# Designing a minibinder against a CENP-V/GFA domain protein

Our target was a CENP-V/GFA domain-containing protein from Pseudomonadota.

Target sequence: MIAPPDRDARCQCGQLRATVRGEPVRVSVCHCLDCQRRSGSAFAMQARYAADDVGVSGETREWSRPGDEGAGAVFHFCPTCGSTVYYCLIDYPGFVTVPVGAFADPHFPAPMVSVYETRKHAWVSLPADIEHHD

Starting binder sequence: NNYRRITGLSIEEVNEKLRELTYKYLKEEEAKELFDFLKKHGKIARYVLRNLQVISKSKNAPKANLKRFLNYMYRALKKGGGESAMFKAFFHQ

Backbone model:
Amino acid sequence: MIAPPDRDARCQCGQLRATVRGEPVRVSVCHCLDCQRRSGSAFAMQARYAADDVGVSGETREWSRPGDEGAGAVFHFCPTCGSTVYYCLIDYPGFVTVPVGAFADPHFPAPMVSVYETRKHAWVSLPADIEHHD
Amino acid sequence: NNYRRITGLSIEEVNEKLRELTYKYLKEEEAKELFDFLKKHGKIARYVLRNLQVISKSKNAPKANLKRFLNYMYRALKKGGGESAMFKAFFHQ
Repeated sequence: MIAPPDRDARCQCGQLRATVRGEPVRVSVCHCLDCQRRSGSAFAMQARYAADDVGVSGETREWSRPGDEGAGAVFHFCPTCGSTVYYCLIDYPGFVTVPVGAFADPHFPAPMVSVYETRKHAWVSLPADIEHHD
Repeated sequence: NNYRRITGLSIEEVNEKLRELTYKYLKEEEAKELFDFLKKHGKIARYVLRNLQVISKSKNAPKANLKRFLNYMYRALKKGGGESAMFKAFFHQ
């Protein structure tokens, strides 16, 4: 096996796609309230890739979040169906971040870190053997 | 989830590369503070080095981006909270 598997993230309607090469640099869960609001989920799970390993096709629209406390980001979402497929953090140049849900793959690699757990919903349980941080 | 490259380097090799990069791109005082912290905290140090190496190989403005990333890590360090705060700054998003 010479090349690692590729994965395909896409918006709900399918026209915006991010194809990634190889394994993510990291996979994490964030429980902060901004990530809950941003994702529309009880927590956010995301994978970071080197930008050189990501190919994008389709039309995007952008939303820029101002960078208080190092949180500045440019989100790329589908203008047709609204799904965010990838985003770039201003303080992490050279990387593209993909919401894991956009892969629609229940076998996607597990997270290695969970942060802001003081904001975690009480009923959420994550593997004990990863890094956990309040 | 594959951190073989990170786990494949000795802590001495990680520290050597981090010293080189921090002192190259930060002011001396800032580089010392950040490097001393990373030296004490090998888990976060390995993730930081991994990201620095990806940036350094990028076709797009690697020098400017290394400086930006290292300044971000330094600012995160100055906010306090130790290793946990650095994990939050690094893995938040």

Every structure and binding effect here was computed, and none was measured.

## Mutant 1

We began with binder tyrosine 3 to asparagine and phenylalanine 91 to isoleucine. Tyr3 had touched target Val25, Arg26 and Met112, and Phe91 target Arg26, Ser28 and Val113. Predicted binding hardly moved, so the start remained the working design. Asn3 only grazed Met112, while Ile91 lay against target Arg26, Val113 and Val115, suggesting that another hydrophobic group could replace the ring.

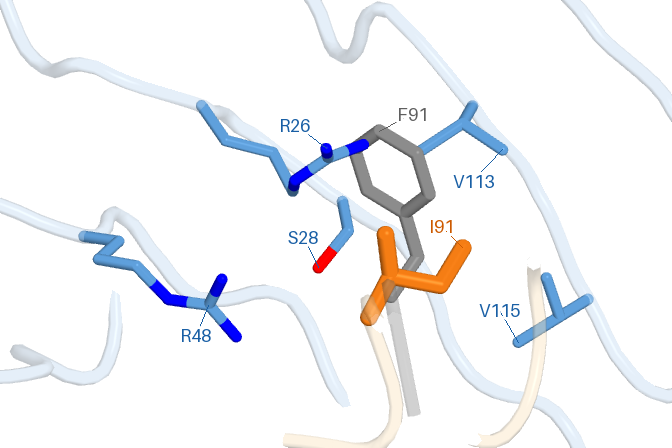
Phenylalanine 91 (gray) to isoleucine (orange), with target Arg26, Val113 and Val115 (blue). Throughout, dashed lines are the polar contacts of just the one model drawn; the description keeps to bonds found in a majority of the models.

## Mutant 2

Next came binder phenylalanine 69 to arginine and phenylalanine 90 to histidine. Both rings had rested on target Tyr92. This was a far poorer predicted binder. It could not be placed reliably, perhaps because Tyr92 needed nonpolar neighbours.

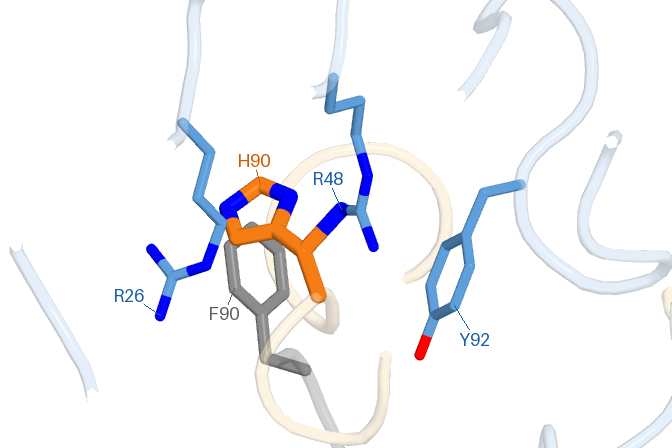
Phenylalanine 90 to histidine, with target Arg26, Arg48 and Tyr92.

## Mutant 3

What about binder phenylalanine 91 to lysine, against target Arg26, Ser28 and Val113? That gave a poorer predicted binder, with no dependable pose. A positive charge probably sat badly between arginine and valine.

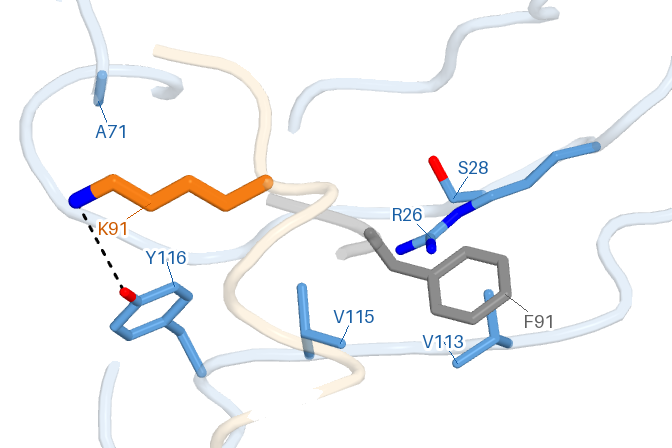
Phenylalanine 91 to lysine, with target Arg26, Ser28 and Val113.

## Mutant 4

This mutant paired binder valine 54 to leucine with tyrosine 72 to lysine. Val54 had touched target Val25, Ala50 and Phe95, and Tyr72 target Asp91 and Tyr92. Predicted binding held level. Lys72 formed a salt bridge with Asp91 while Leu54 lost Ala50, so gains and losses may have cancelled.

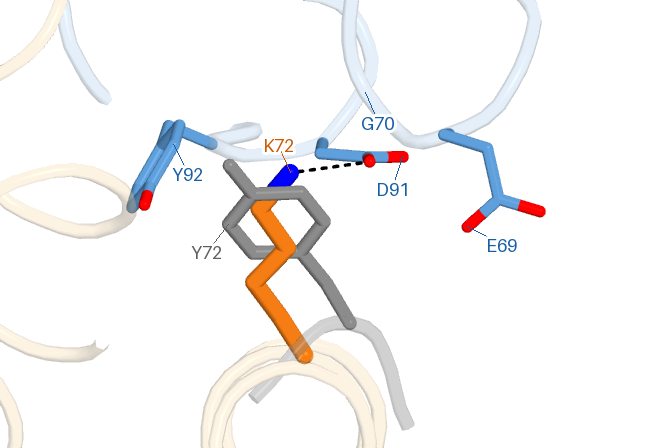
Tyrosine 72 to lysine, with target Asp91 and Tyr92.

## Mutant 5

Then came binder phenylalanine 69 to aspartate and phenylalanine 87 to arginine. Phe69 had met target Tyr92, and Phe87 target Val113, Glu131 and His133. The result was a poorer predicted binder whose placement was uncertain. Burying either new charge could have been costly.

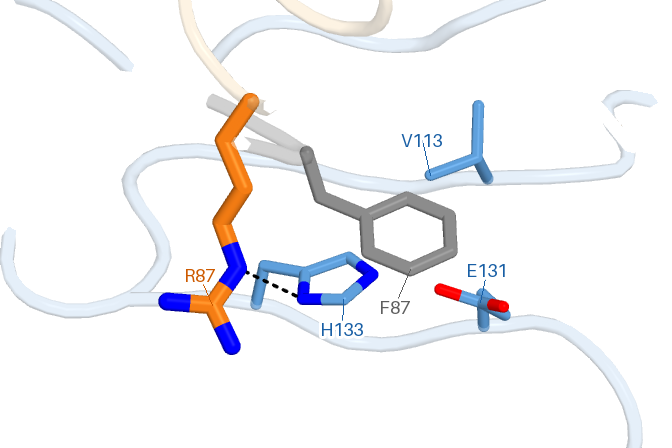
Phenylalanine 87 to arginine, with target Val113, Glu131 and His133.

## Mutant 6

Here we had binder tyrosine 47 to phenylalanine and histidine 92 to glutamine. Tyr47 had touched target Met112, and His92 target Cys30, Cys32 and Tyr116. It was a comparable predicted binder. Phe47 kept Met112, and Gln92 hydrogen-bonded to Tyr116, possibly offsetting the lost cysteine contacts.

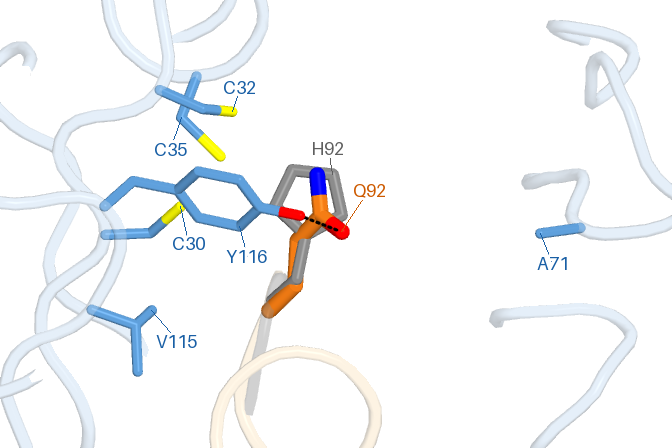
Histidine 92 to glutamine, with target Cys30, Cys32 and Tyr116.

## Mutant 7

Binder tyrosine 47 to isoleucine accompanied phenylalanine 87 to glutamate. Tyr47 had leaned on target Met112, and Phe87 on target Val113, Glu131 and His133. We got a poorer predicted binder without a trustworthy pose. Repulsion from Glu131 was plausible, though neither mutation was tested alone.

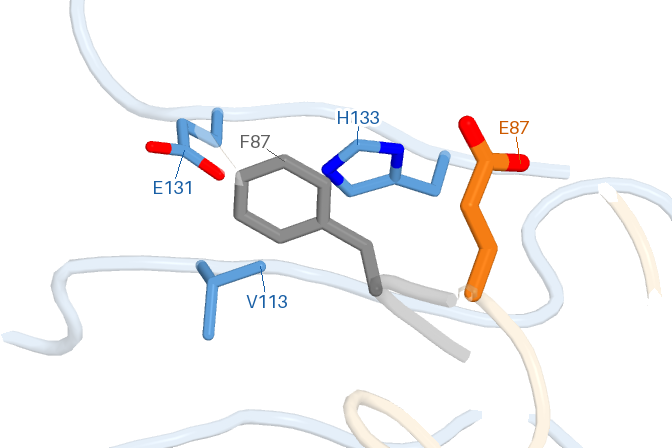
Phenylalanine 87 to glutamate, with target Val113, Glu131 and His133.

## Mutant 8

Consider binder asparagine 51 to aspartate. The amide had hydrogen-bonded to target Arg48 and touched target Phe95. This was a far better predicted binder and became the working design. Asp51 formed a salt bridge with target Arg26, hydrogen-bonded to target Tyr92 and kept Phe95. Because aspartate and asparagine are nearly the same size, the charge was the likely cause.

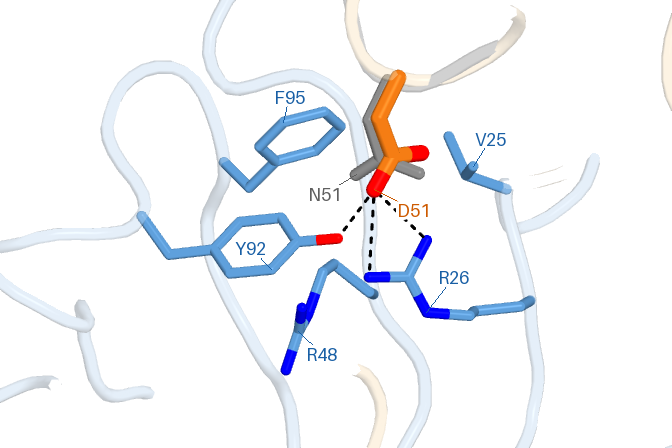
Asparagine 51 to aspartate, with target Arg26, Arg48, Tyr92 and Phe95.

## Mutant 9

Binder tyrosine 3 to phenylalanine followed. By now Tyr3 touched target Pro109 and Met112 and hydrogen-bonded to the target's Ala110 backbone. Predicted binding stayed similar. Phe3 retained only Met112, so the hydroxyl seemed dispensable.

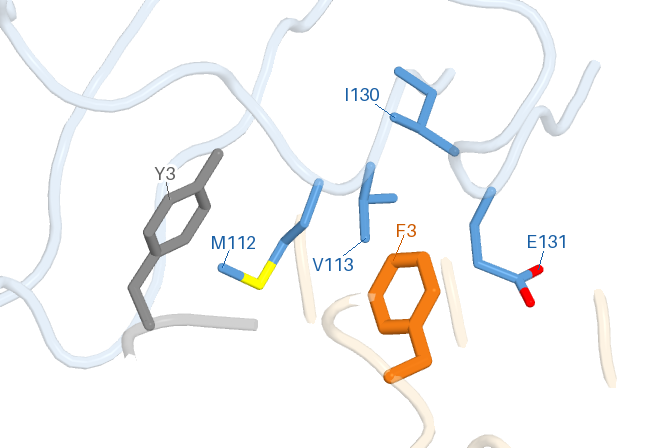
Tyrosine 3 to phenylalanine, with the old binder overlaid on the new pose, near target Met112.

## Mutant 10

The next pair was binder glycine 42 to proline and phenylalanine 87 to tyrosine. Gly42 had no lasting target contact, and Phe87 now touched just target His133. This proved an equivalent predicted binder. Pro42 made no stable contact either and Tyr87 kept His133, apparently leaving the interface undisturbed.

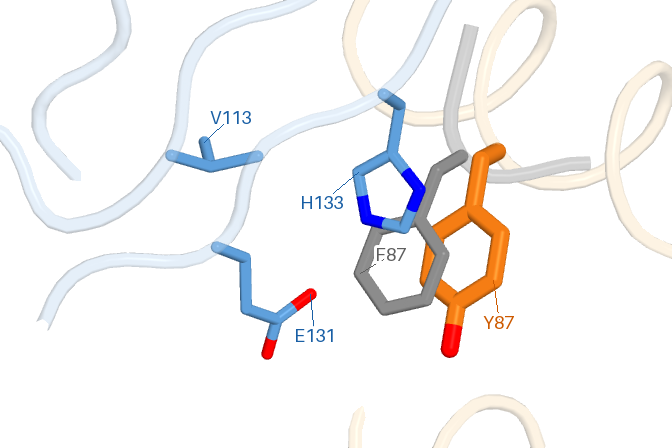
Phenylalanine 87 to tyrosine, with target Val113, Glu131 and His133.

## Mutant 11

Now take binder phenylalanine 87 to isoleucine and phenylalanine 90 to leucine. Phe87 had rested on target His133, and Phe90 on target Arg26 and Tyr92. Together they made a better predicted binder, and both were carried forward. Ile87 kept His133, while Leu90 traded the ring's packing for a backbone hydrogen bond to target Arg48. Smaller side chains may have let the helix settle, but we could not credit either separately.

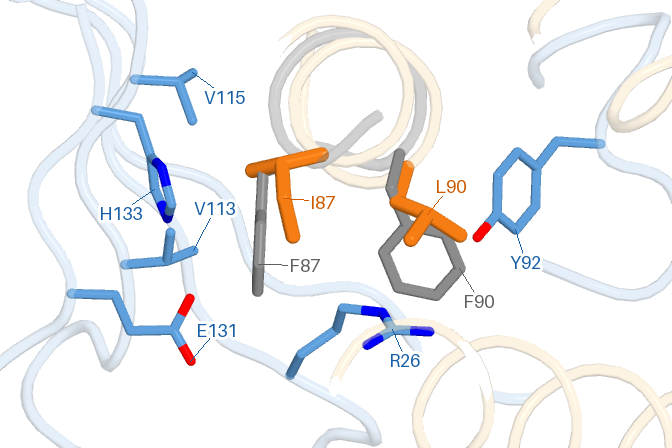
Phenylalanine 90 to leucine and phenylalanine 87 to isoleucine, with target Arg26, Tyr92 and His133.

## Mutant 12

Binder phenylalanine 91 to tryptophan enlarged a ring lying on target Arg26, Val113 and Val115. Predicted binding was essentially unchanged. Trp91 added target Ser28 and Met112, but binder His92 lost target Cys32 and Tyr116 as its contacts shifted, perhaps an even trade.

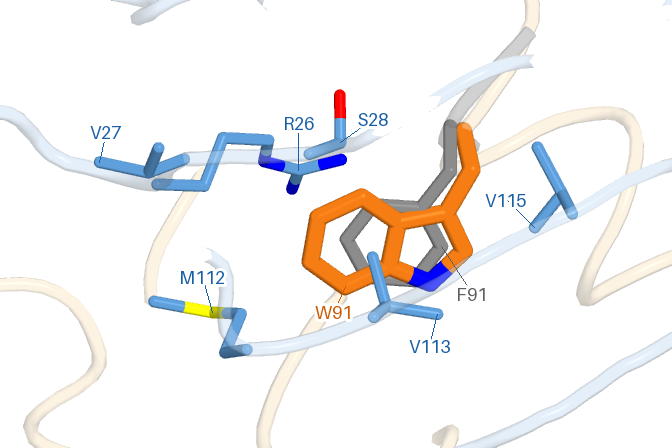
Phenylalanine 91 to tryptophan, with target Arg26, Ser28, Met112 and Val113.

## Mutant 13

Binder asparagine 2 to glutamate came with aspartate 51 to glutamate. Asn2 had lacked a regular target partner, whereas Asp51 had engaged target Arg26, Tyr92 and Phe95. The mutant was a poorer predicted binder. Glu51 kept those partners and even added a salt bridge to target Arg48, but Glu2 approached target Glu131. That repulsion, or the longer side chain at 51, might have been responsible.

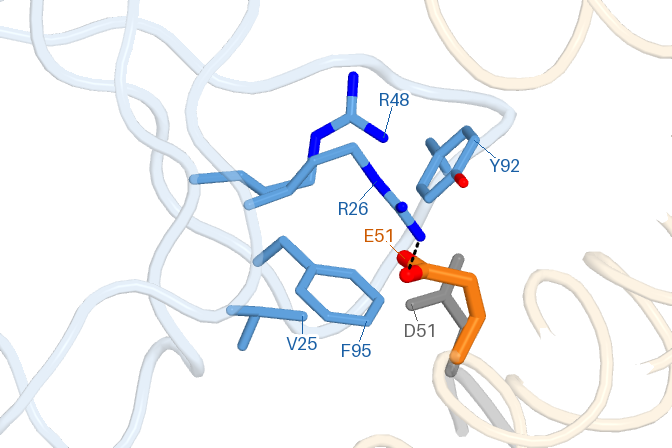
Aspartate 51 to glutamate, with target Arg26, Arg48 and Tyr92.

## Mutant 14

We turned to binder arginine 50 to glutamine and glutamine 93 to tyrosine. Arg50 had brushed target Val25, and Gln93 had contacted target Cys35, Arg48, Arg65 and Leu89. A better predicted binder emerged, and both mutations entered the working design. Gln50 settled against Val25 and hydrogen-bonded to target Arg26. Tyr93 lost the backbone bond to Arg48 but added packing with target Arg38, Arg65 and Ala73. Either the broader ring or the removal of positive charge near Arg26 could have helped.

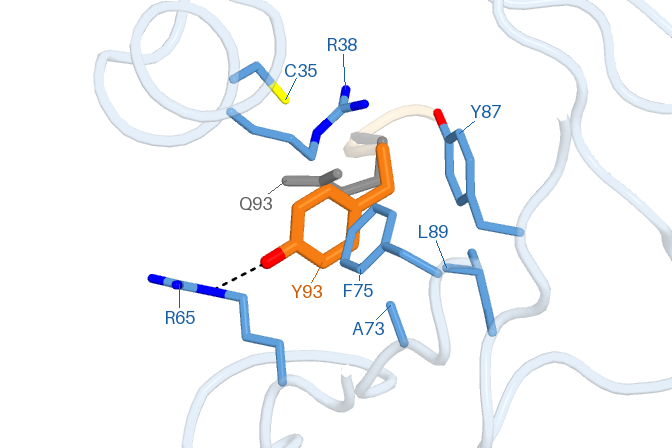
Glutamine 93 to tyrosine, with target Cys35, Arg38, Arg65, Ala73 and Leu89.

## Mutant 15

Binder isoleucine 87 to tyrosine changed the residue touching target His133. It gave a similar predicted binder. Tyr87 met the same histidine, so a ring apparently offered nothing extra.

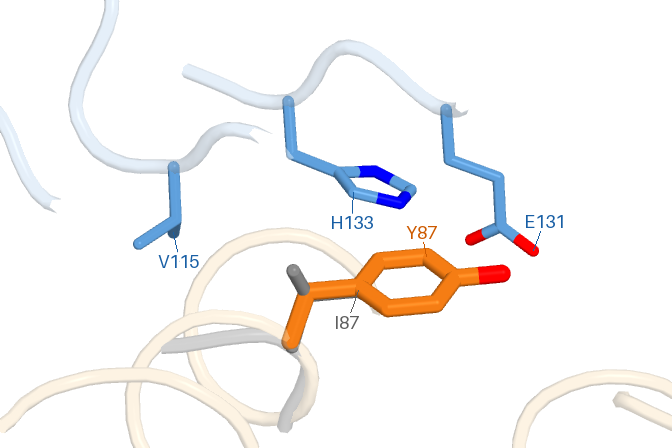
Isoleucine 87 to tyrosine, with target Val115, Glu131 and His133.

## Mutant 16

And binder isoleucine 87 to serine, again against target His133? Predicted binding held steady. Ser87 kept the contact and added a hydrogen bond, suggesting that bulk was unnecessary here.

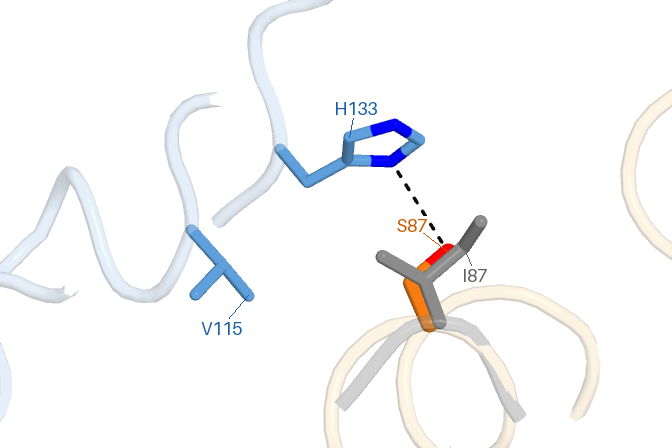
Isoleucine 87 to serine, with target Val115 and His133.

## Mutant 17

Binder lysine 79 to phenylalanine joined leucine 90 to phenylalanine. Lys79 had hydrogen-bonded to the backbone of target Glu69, and Leu90's backbone to target Arg48. We saw little change in predicted binding. Phe79 lost touch with the target, while Phe90 kept the backbone bond, which evidently did not require leucine.

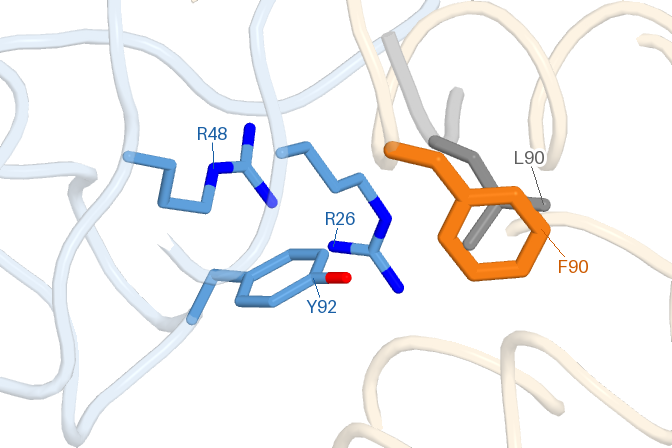
Leucine 90 to phenylalanine, with target Arg26, Arg48 and Tyr92.

## Mutant 18

Binder lysine 43 to arginine altered a side chain resting on target Glu131. This was a comparable predicted binder. Arg43 formed a salt bridge there, probably worth little because lysine had already supplied the charge.

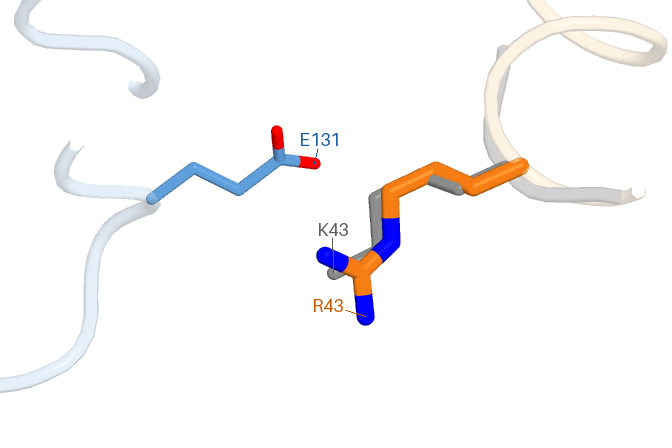
Lysine 43 to arginine, with target Glu131.

## Mutant 19

Binder aspartate 51 to tyrosine replaced the residue engaging target Arg26, Tyr92 and Phe95. It produced a far poorer predicted binder. Tyr51 lay against target Val25, Arg48, Tyr92 and Phe95 and hydrogen-bonded to Arg48, but this seemingly could not replace the salt bridge to Arg26.

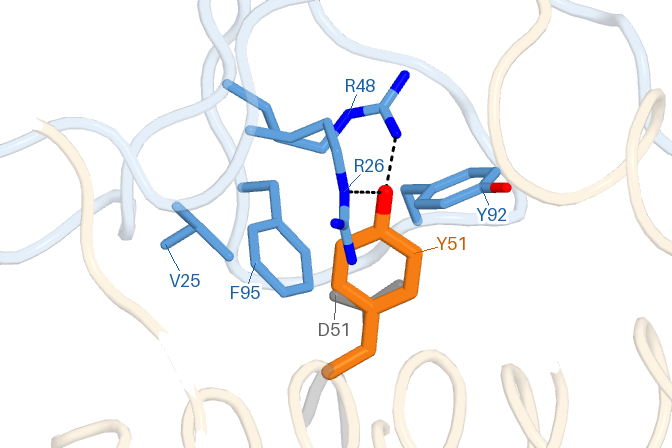
Aspartate 51 to tyrosine, with target Arg26, Arg48, Tyr92 and Phe95.

## What the predictions favored

The best design was mutant 14, a far better predicted binder than the start, carrying Gln50, Asp51, Ile87, Leu90 and Tyr93.

Final binder sequence: NNYRRITGLSIEEVNEKLRELTYKYLKEEEAKELFDFLKKHGKIARYVLQDLQVISKSKNAPKANLKRFLNYMYRALKKGGGESAMIKALFHY

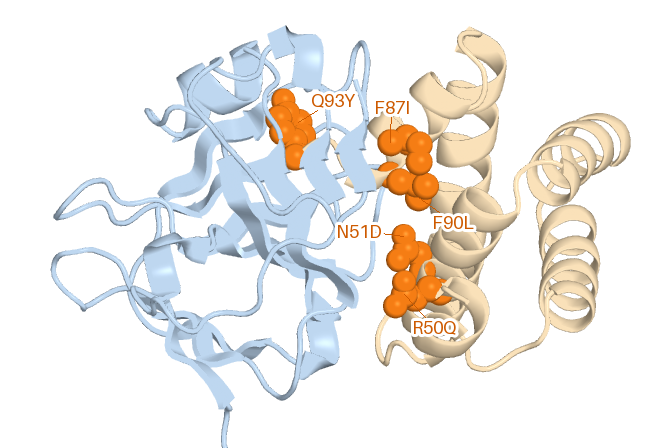
The final complex, with the target pale blue, the binder pale orange and changed side chains as orange spheres.

So what did this target want? Above all, the predictions favored aspartate at binder position 51, a short acid meeting target Arg26 and Tyr92. They also favored neutral Gln50 beside it together with aromatic Tyr93 at the binder's end, and binder Ile87 together with Leu90, although those gains were seen only in pairs. Binder position 91 suited hydrophobic side chains near target Val113 and Val115, position 90 accepted leucine or phenylalanine, and position 87 tolerated varied uncharged residues.

The clearest things to avoid in the binder were tyrosine at 51 and lysine at 91. Paired mutations also cast doubt on charges at 69 or 87, histidine at 90, isoleucine at 47 and glutamate at 2 or 51. Extra contacts alone did not reliably improve predicted binding.